The surface this nanobody covers is the edge of a small PepSY-domain protein from Thermaceae, where a strand rich in glutamates runs beside the start of a helix. That gives a binder two things to work with: negative charge, and greasy patches between the charges.

Target, PepSY domain-containing protein: MLEVKEAVRIAMDYIQSLYSEKQLPELRLEEVELTPDNQFWEVTLSFVVREPTAYLSLGEAARTREYKVFRINAETGQVQSMKIRRF

Starting nanobody: QVKLEESGGGSVQTGGSLRLTCAASGRPISDFAVGWFRQAPGKEREFVSGIYWTGKTLGYADSVKGRFTISRDNAKNTVDLQMNSLKPEDTAIYYCAARFYAAGDTSPSRFKYWGQGTQVTVSS

In silico complex, binder last:
Amino acid sequence: MLEVKEAVRIAMDYIQSLYSEKQLPELRLEEVELTPDNQFWEVTLSFVVREPTAYLSLGEAARTREYKVFRINAETGQVQSMKIRRF
Amino acid sequence: QVKLEESGGGSVQTGGSLRLTCAASGRPISDFAVGWFRQAPGKEREFVSGIYWTGKTLGYADSVKGRFTISRDNAKNTVDLQMNSLKPEDTAIYYCAARFYAAGDTSPSRFKYWGQGTQVTVSS
């Protein structure tokens, strides 16, 4: 079984292979879980997103965080999916 | 998959110290964030302190800040809670609990693996 630290590294490498550093400000590890059947690691990463503002008179553009959950095969390390995680 | 066992509990006078140890088997303790929880008679289980796999603190309950220190020793496969300046209100069963990484969440429901608990009694 893939170690938890390796699953985190795989998720980090994967998202950084798709996005530039400027697109991932304050990239951070949020959560790691193992699926109940032990087949996948689920790694959640987040980063800051600057929202386009339609209400400039209300102040600065809002800053939010986007959350991505990575499902990683616990035996092979293959990234099965990267999806937006909503709460 | 991981078994947790607490030790180091016992009786001590007010102002005394105890060191609790959470020993892991089955998986390395380094895979987990570890929390200490306590439950006094008639009360709900409450978060005391936690530590990430990196060694950074997950936090301390306000009632124990400055008196308790959490630490981990991956070579010994343990997480310890050093409890100084003990008070009668610290009397409780202390539980070690583990989860894979999660930022900032200290709810007992987020921890999947639990030890059996160790009694700490602080006499006045």

Residues are numbered straight along each chain, not by an antibody scheme. On the target, the strand contributes Leu29, Glu30, Glu31, Val32, Glu33 and Leu34, with Trp41 on a neighboring strand. The helix adds Val4, Lys5 and Val8, and Met1 and Glu3 lie in the loop before it. Everything below comes from predicted structures and from scores computed at their interfaces, not from laboratory measurements. The starting nanobody had no reliably predicted placement on the target, so its contacts can't be described.

The first candidate carried two substitutions in the binder's third loop (CDR3), Phe100→Tyr and Arg110→Lys. It scored above the start and became the current lead. Tyr100 now lay against the target's Val32, Leu34 and Trp41, while Lys110 held no lasting contact. An aromatic ring with a polar edge plausibly suits a greasy patch bordered by glutamates, but the two changes were not separated.

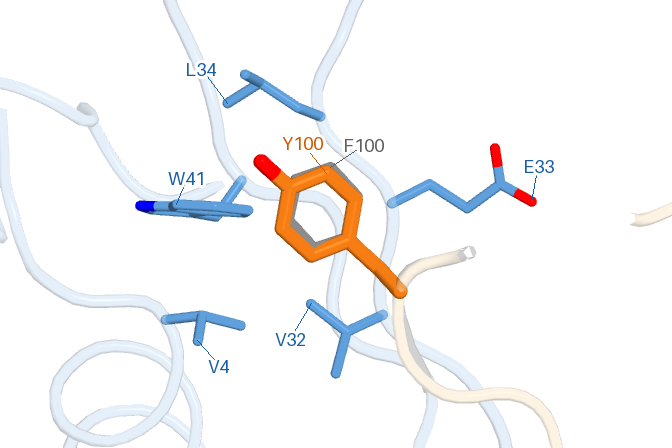
Phe100→Tyr beside target residues Val4, Val32, Glu33, Leu34 and Trp41, with the old side chain in gray, the new one in orange and the target in blue. Dashes in these pictures mark polar contacts in a single prediction; the text counts only contacts that most of the models share.

Next came Arg99→Ser with Ala102→Gly, also in CDR3. Arg99 had formed a salt bridge with the target's Glu31, and Ala102 had only grazed Glu30 and Glu31. The pair scored far below the current lead, which stayed in place. The model no longer placed the binder with confidence. Serine carries no charge to pair with Glu31, which may explain part of the loss, though the glycine came along with it.

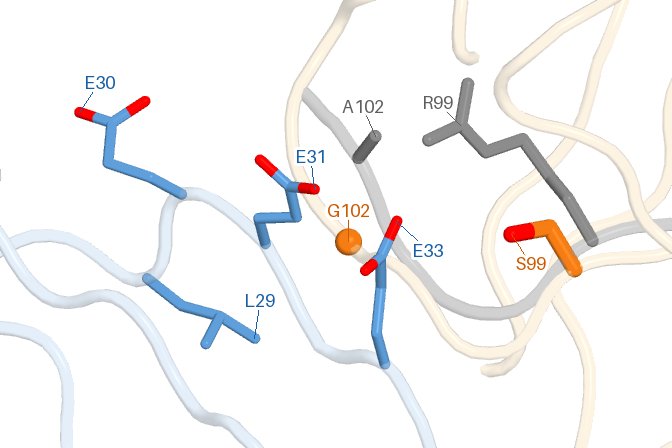
Arg99→Ser and Ala102→Gly near target residues Leu29, Glu30, Glu31 and Glu33.

Another candidate joined Ser30→Gln in the first loop (CDR1) to Tyr101→Arg in CDR3. Ser30 had made slight contact with the target's Lys5. Tyr101 had rested on Leu29, Glu30 and Val32, and its backbone had hydrogen-bonded to the backbone of Val32. The result was far below the current lead, and the candidate was dropped. With no dependable pose, the contacts can't show which substitution did the harm.

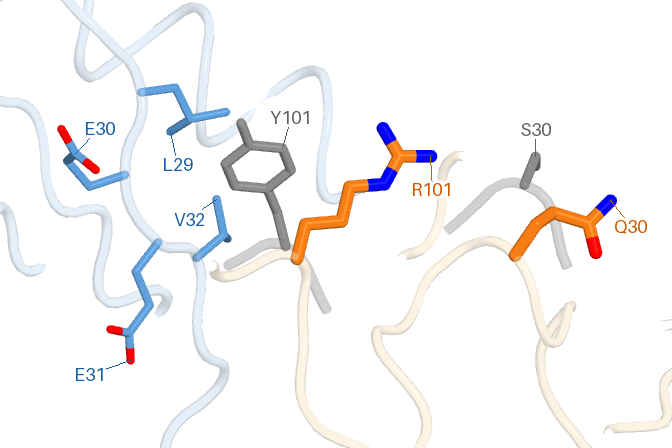
Ser30→Gln and Tyr101→Arg near target residues Leu29, Glu30, Glu31 and Val32.

Trp53→Tyr changed the second loop (CDR2), where the tryptophan had covered Val4, Lys5 and Val8 on the target's helix. This candidate scored below the current lead and was set aside. Its placement was uncertain; tyrosine's smaller ring may have covered the helix less well in this version of the binder.

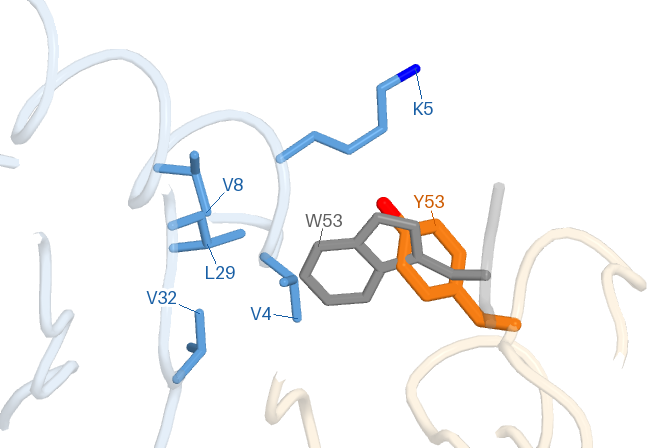
Trp53→Tyr near target residues Val4, Lys5, Val8, Leu29 and Val32.

Arg27→Glu and Tyr101→Pro were tried together. Arg27, in CDR1, had brushed the target's Met1, while Tyr101 still held its strand contacts and its backbone bond to Val32. The candidate landed far below the current lead, which was kept, and no trustworthy pose emerged. Proline has no aromatic ring to replace tyrosine's, a likely factor, but the change of charge at 27 can't be ruled out.

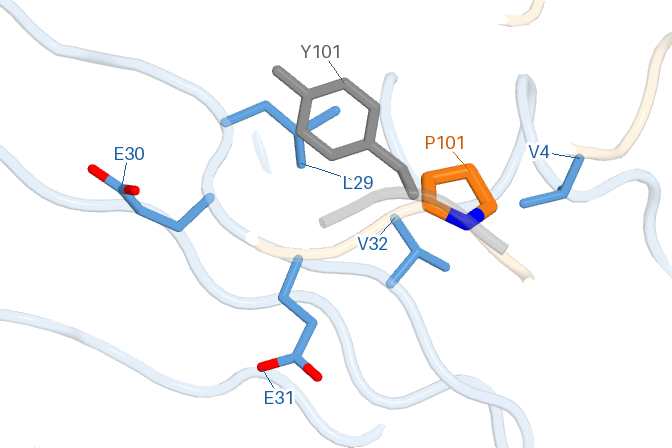
Tyr101→Pro, laid onto the earlier design's pose, near target residues Val4, Leu29, Glu30, Glu31 and Val32.

Tyr101→Arg was then tested alone, replacing the same ring against Leu29, Glu30 and Val32. It scored far below the current lead, so this one substitution was enough for a large predicted loss. The pose was again unreliable. A positive charge near two glutamates apparently did not make up for the missing aromatic surface.

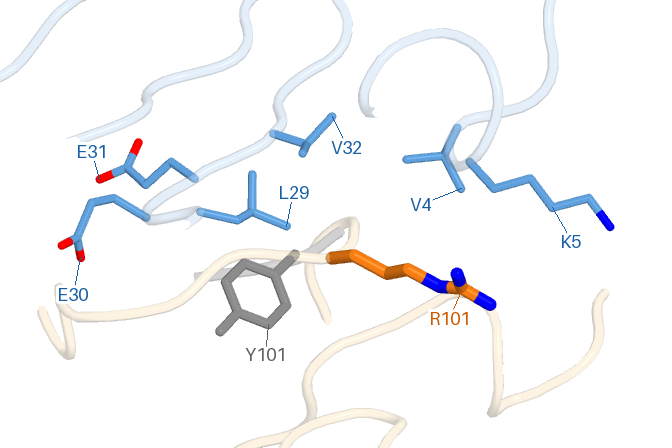
Tyr101→Arg near target residues Val4, Lys5, Leu29, Glu30, Glu31 and Val32.

Ala102→Arg changed the neighboring CDR3 position, where the small alanine made only faint contact with Glu30 and Glu31. The candidate scored well above the current lead and replaced it. Arg102 lay along the target's Glu31 and formed a salt bridge with it, at the cost of sitting near the target's like-charged Arg85. The new pairing of opposite charges is the probable source of the gain.

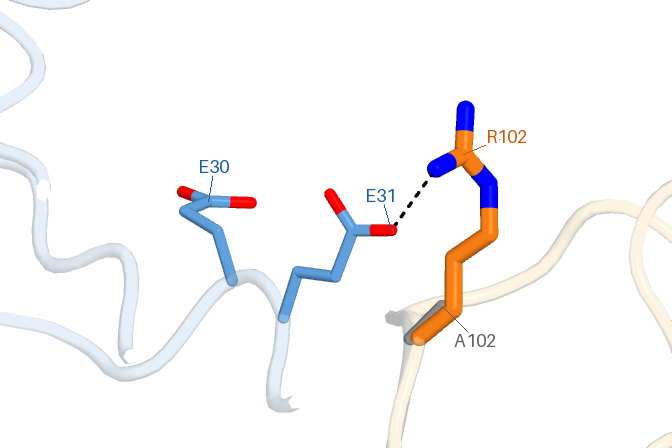
Ala102→Arg near target residues Glu30 and Glu31.

Trp53→Tyr returned, now alongside Arg102. In this lead, Trp53 had packed against the target's Val4, Lys5 and Leu29. The candidate scored above the current lead and took its place. Tyr53 kept all three contacts. Elsewhere, the side chain of the binder's Asp31 gained a hydrogen bond to the backbone of Val4, Tyr100 shifted from Val32 toward Glu33 and Leu34, and Arg102 moved clear of Arg85. These shifts may account for the gain, and they suggest that the value of a substitution depends on what surrounds it.

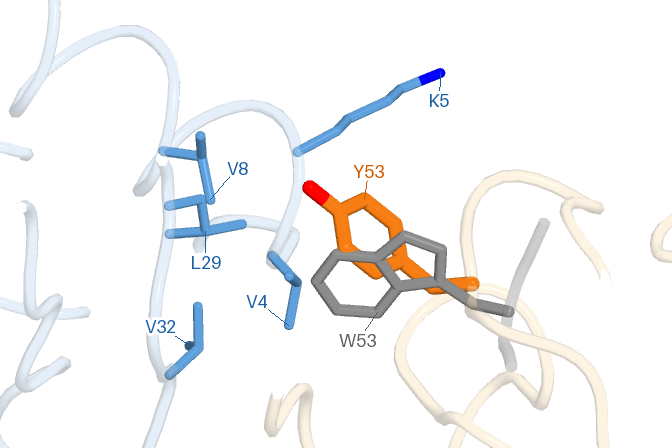
Trp53→Tyr near target residues Val4, Lys5, Val8, Leu29 and Val32.

Phe32→Tyr, in CDR1, altered a residue with no lasting contact with the target. It scored below the current lead and was not carried forward. Tyr32 didn't touch the target either, so the contacts leave the drop unexplained.

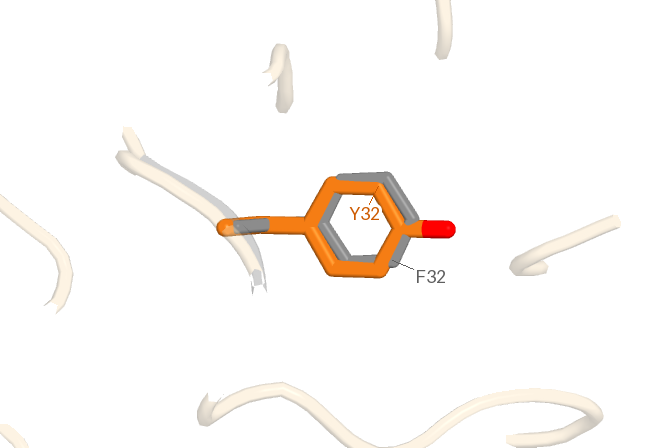
Phe32→Tyr, with no target residue close enough to be drawn.

Lys112→Arg swapped one positive residue for another in CDR3, where Lys112 had formed a salt bridge with the target's Glu33. The outcome was far below the current lead, which stood. Yet Arg112 kept the salt bridge, and Arg27 even gained contact with Met1. Nothing in the contacts explains the size of the fall.

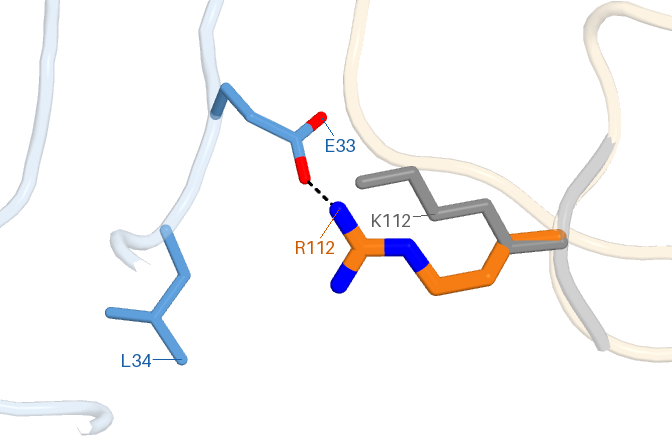
Lys112→Arg near target residues Glu33 and Leu34.

Asp31→Trp and Tyr53→Val came as a pair. Asp31 had bonded to the backbone of Val4 and rested on that residue; Tyr53 had covered Val4, Lys5 and Leu29. The candidate fell far below the current lead and was discarded. Trp31 spread over Met1, Glu3, Val4 and Trp41, but the hydrogen bond was gone and Val53 only skimmed Lys5. Valine's small, ringless side chain probably left part of the surface uncovered, although the two effects remain entangled.

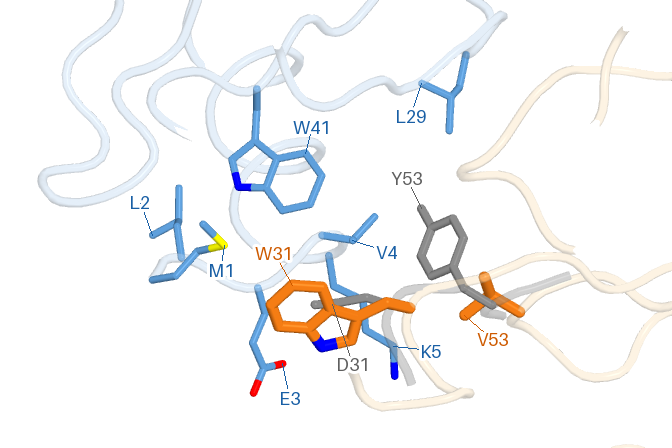
Asp31→Trp and Tyr53→Val near target residues Met1, Leu2, Glu3, Val4, Lys5, Leu29 and Trp41.

Tyr100→Val removed the ring that had packed on the target's Val4, Glu33, Leu34 and Trp41. It scored far below the current lead, leaving Tyr100 in place. The binder's position could no longer be predicted reliably. Valine is greasy but much smaller, and likely can't span that group of residues.

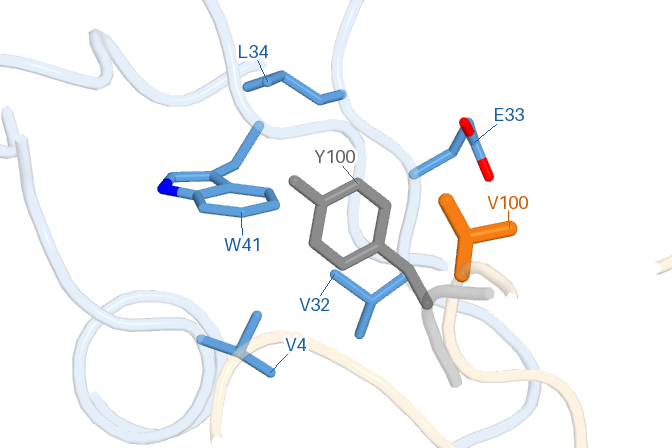
Tyr100→Val, laid onto the earlier design's pose, near target residues Val4, Val32, Glu33, Leu34 and Trp41.

Arg27→Lys kept the positive charge in CDR1, where Arg27 had lightly touched Met1, Leu34 and Trp41. It scored far below the current lead and was rejected. Lys27 reached only Met1, and faintly. Asp31 lost its bond to Val4, Tyr53 came off Val4, and Arg102 again sat near Arg85. Charge alone was evidently not enough; arginine's bulkier end may matter here.

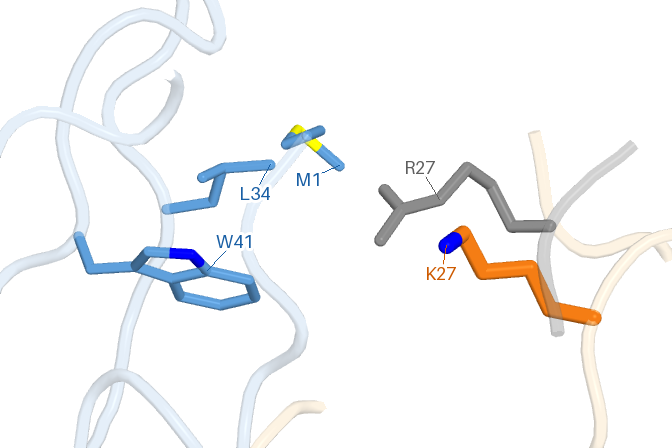
Arg27→Lys near target residues Met1, Leu34 and Trp41.

Tyr101→Asp and Arg102→Leu struck two neighbors at once. Tyr101 had packed on Leu29, Glu30, Glu31 and Val32, with its backbone bonded to Val32's, and Arg102 had held its salt bridge with Glu31. This candidate, too, scored far below the current lead and went no further, with no dependable pose. Aspartate would bring negative charge toward glutamates, and leucine can't form a salt bridge; either could contribute.

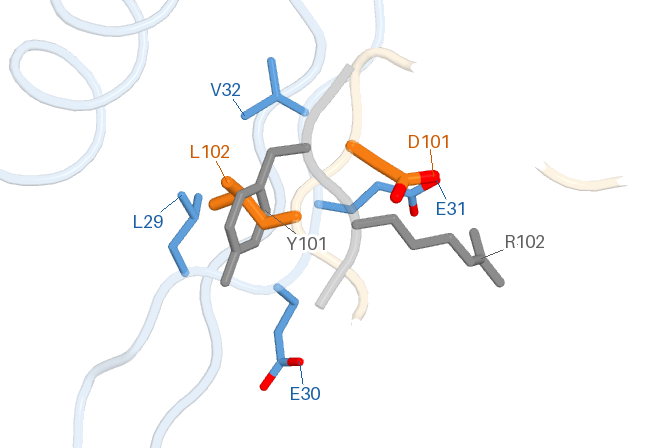
Tyr101→Asp and Arg102→Leu, laid onto the earlier design's pose, near target residues Leu29, Glu30, Glu31 and Val32.

Arg27→Tyr put an aromatic ring where arginine had made its light contacts with Met1, Leu34 and Trp41. The score was far below the current lead, which was retained. The predicted placement became uncertain, so the cause is hard to read, but a ring did not substitute for arginine's long, charged side chain.

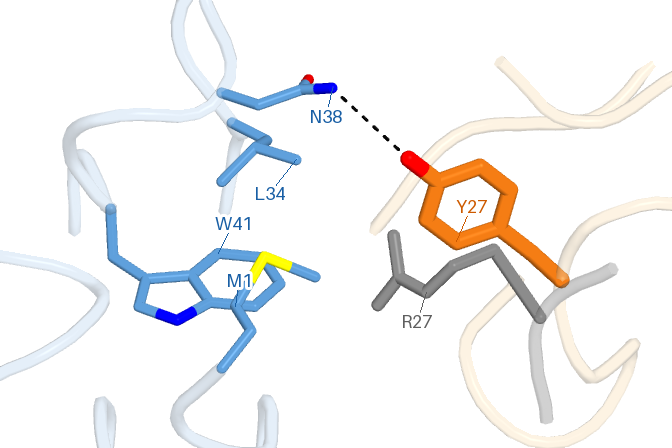
Arg27→Tyr near target residues Met1, Leu34, Asn38 and Trp41.

Tyr53→Gly and Tyr101→Phe were combined, affecting the ring over Val4, Lys5 and Leu29 and the one along the strand. The pair scored far below the current lead and was not kept. Phe101 preserved every contact of Tyr101, including the backbone bond. Gly53 held nothing steadily, and Asp31 lost its bond to Val4 and sat near the like-charged Glu3. The missing side chain at 53 is the likelier culprit, though Phe101 was never tested alone.

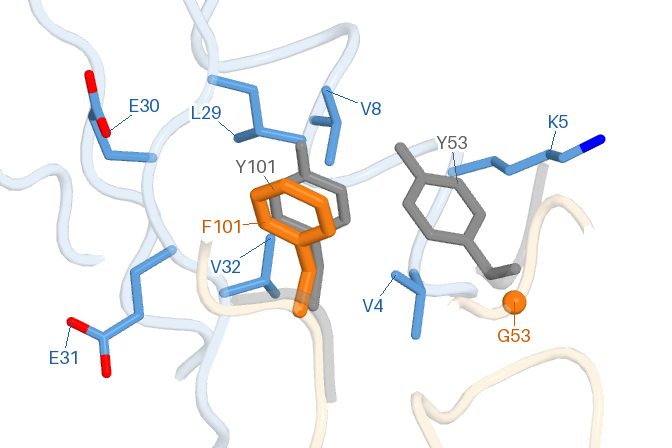
Tyr53→Gly and Tyr101→Phe near target residues Val4, Lys5, Val8, Leu29, Glu30, Glu31 and Val32.

Arg27→Val replaced the same CDR1 arginine with a short, uncharged side chain. It scored far below the current lead, and the arginine stayed. No firm pose was predicted. Valine lacks both the charge and the length to replace those light contacts.

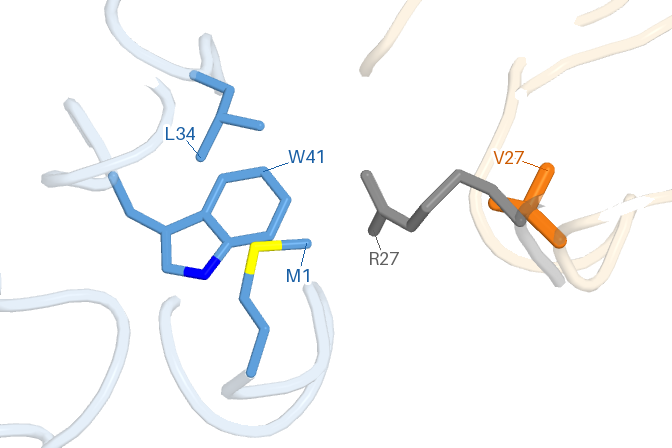
Arg27→Val near target residues Met1, Leu34 and Trp41.

Tyr100→Gly stripped away the side chain that had covered Val4, Glu33, Leu34 and Trp41. It came out far below the current lead and was dropped, again without a reliable pose. Glycine offers no side chain to fill the space, which fits the earlier result with valine.

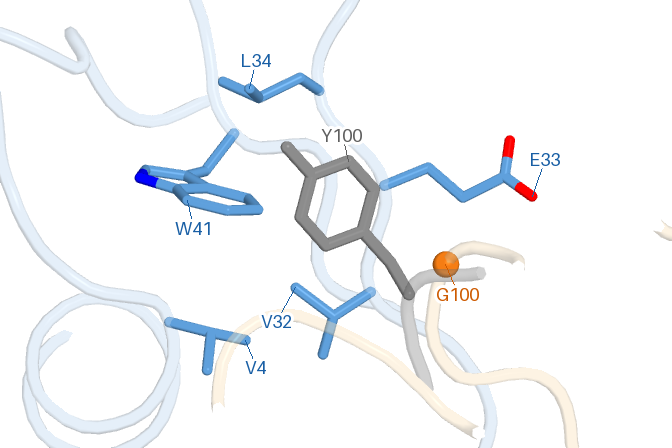
Tyr100→Gly near target residues Val4, Val32, Glu33, Leu34 and Trp41.

The overall best was therefore the lead set by the second test of Trp53→Tyr, carrying Tyr53, Tyr100, Arg102 and Lys110. It scored well above the starting nanobody, and its interface was predicted with confidence.

Final design: QVKLEESGGGSVQTGGSLRLTCAASGRPISDFAVGWFRQAPGKEREFVSGIYYTGKTLGYADSVKGRFTISRDNAKNTVDLQMNSLKPEDTAIYYCAARYYRAGDTSPSKFKYWGQGTQVTVSS

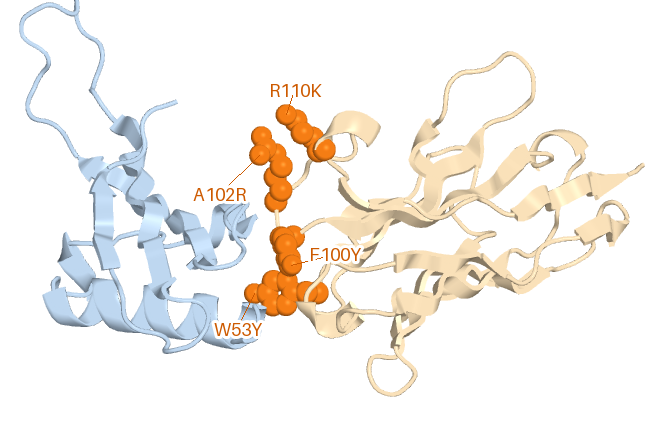
The whole final complex, with the target in pale blue, the binder in pale orange and the side chains that differ from the start as orange spheres.

What the predictions favor for this target is a binder that lays aromatic rings on its greasy patches and sets positive charges against its glutamates. CDR3 carries most of the interface. Position 100 favors a tyrosine, over Val4, Glu33, Leu34 and Trp41; valine and glycine both fared far worse. Position 101 also favors a large aromatic, along Leu29 to Val32. Arginine alone failed there by a wide margin, proline and aspartate did so in company, and phenylalanine kept the contacts but remains untested by itself. Position 102 favors arginine, paired with Glu31, while Lys112 pairs with Glu33 and was best left as lysine, for reasons the contacts don't reveal. The backbone of Ala103 adds a hydrogen bond to that of Glu30.

In CDR2, position 53 favors an aromatic over Val4, Lys5 and Leu29, with tyrosine preferred to tryptophan only once Arg102 was present. In CDR1, Asp31 holds the backbone of Val4, and Arg27 tolerated no replacement tried, even though its contacts are light. The things to avoid are small side chains at 53 and 100, negative charge facing the glutamate strand, and the assumption that a similar residue will serve equally well.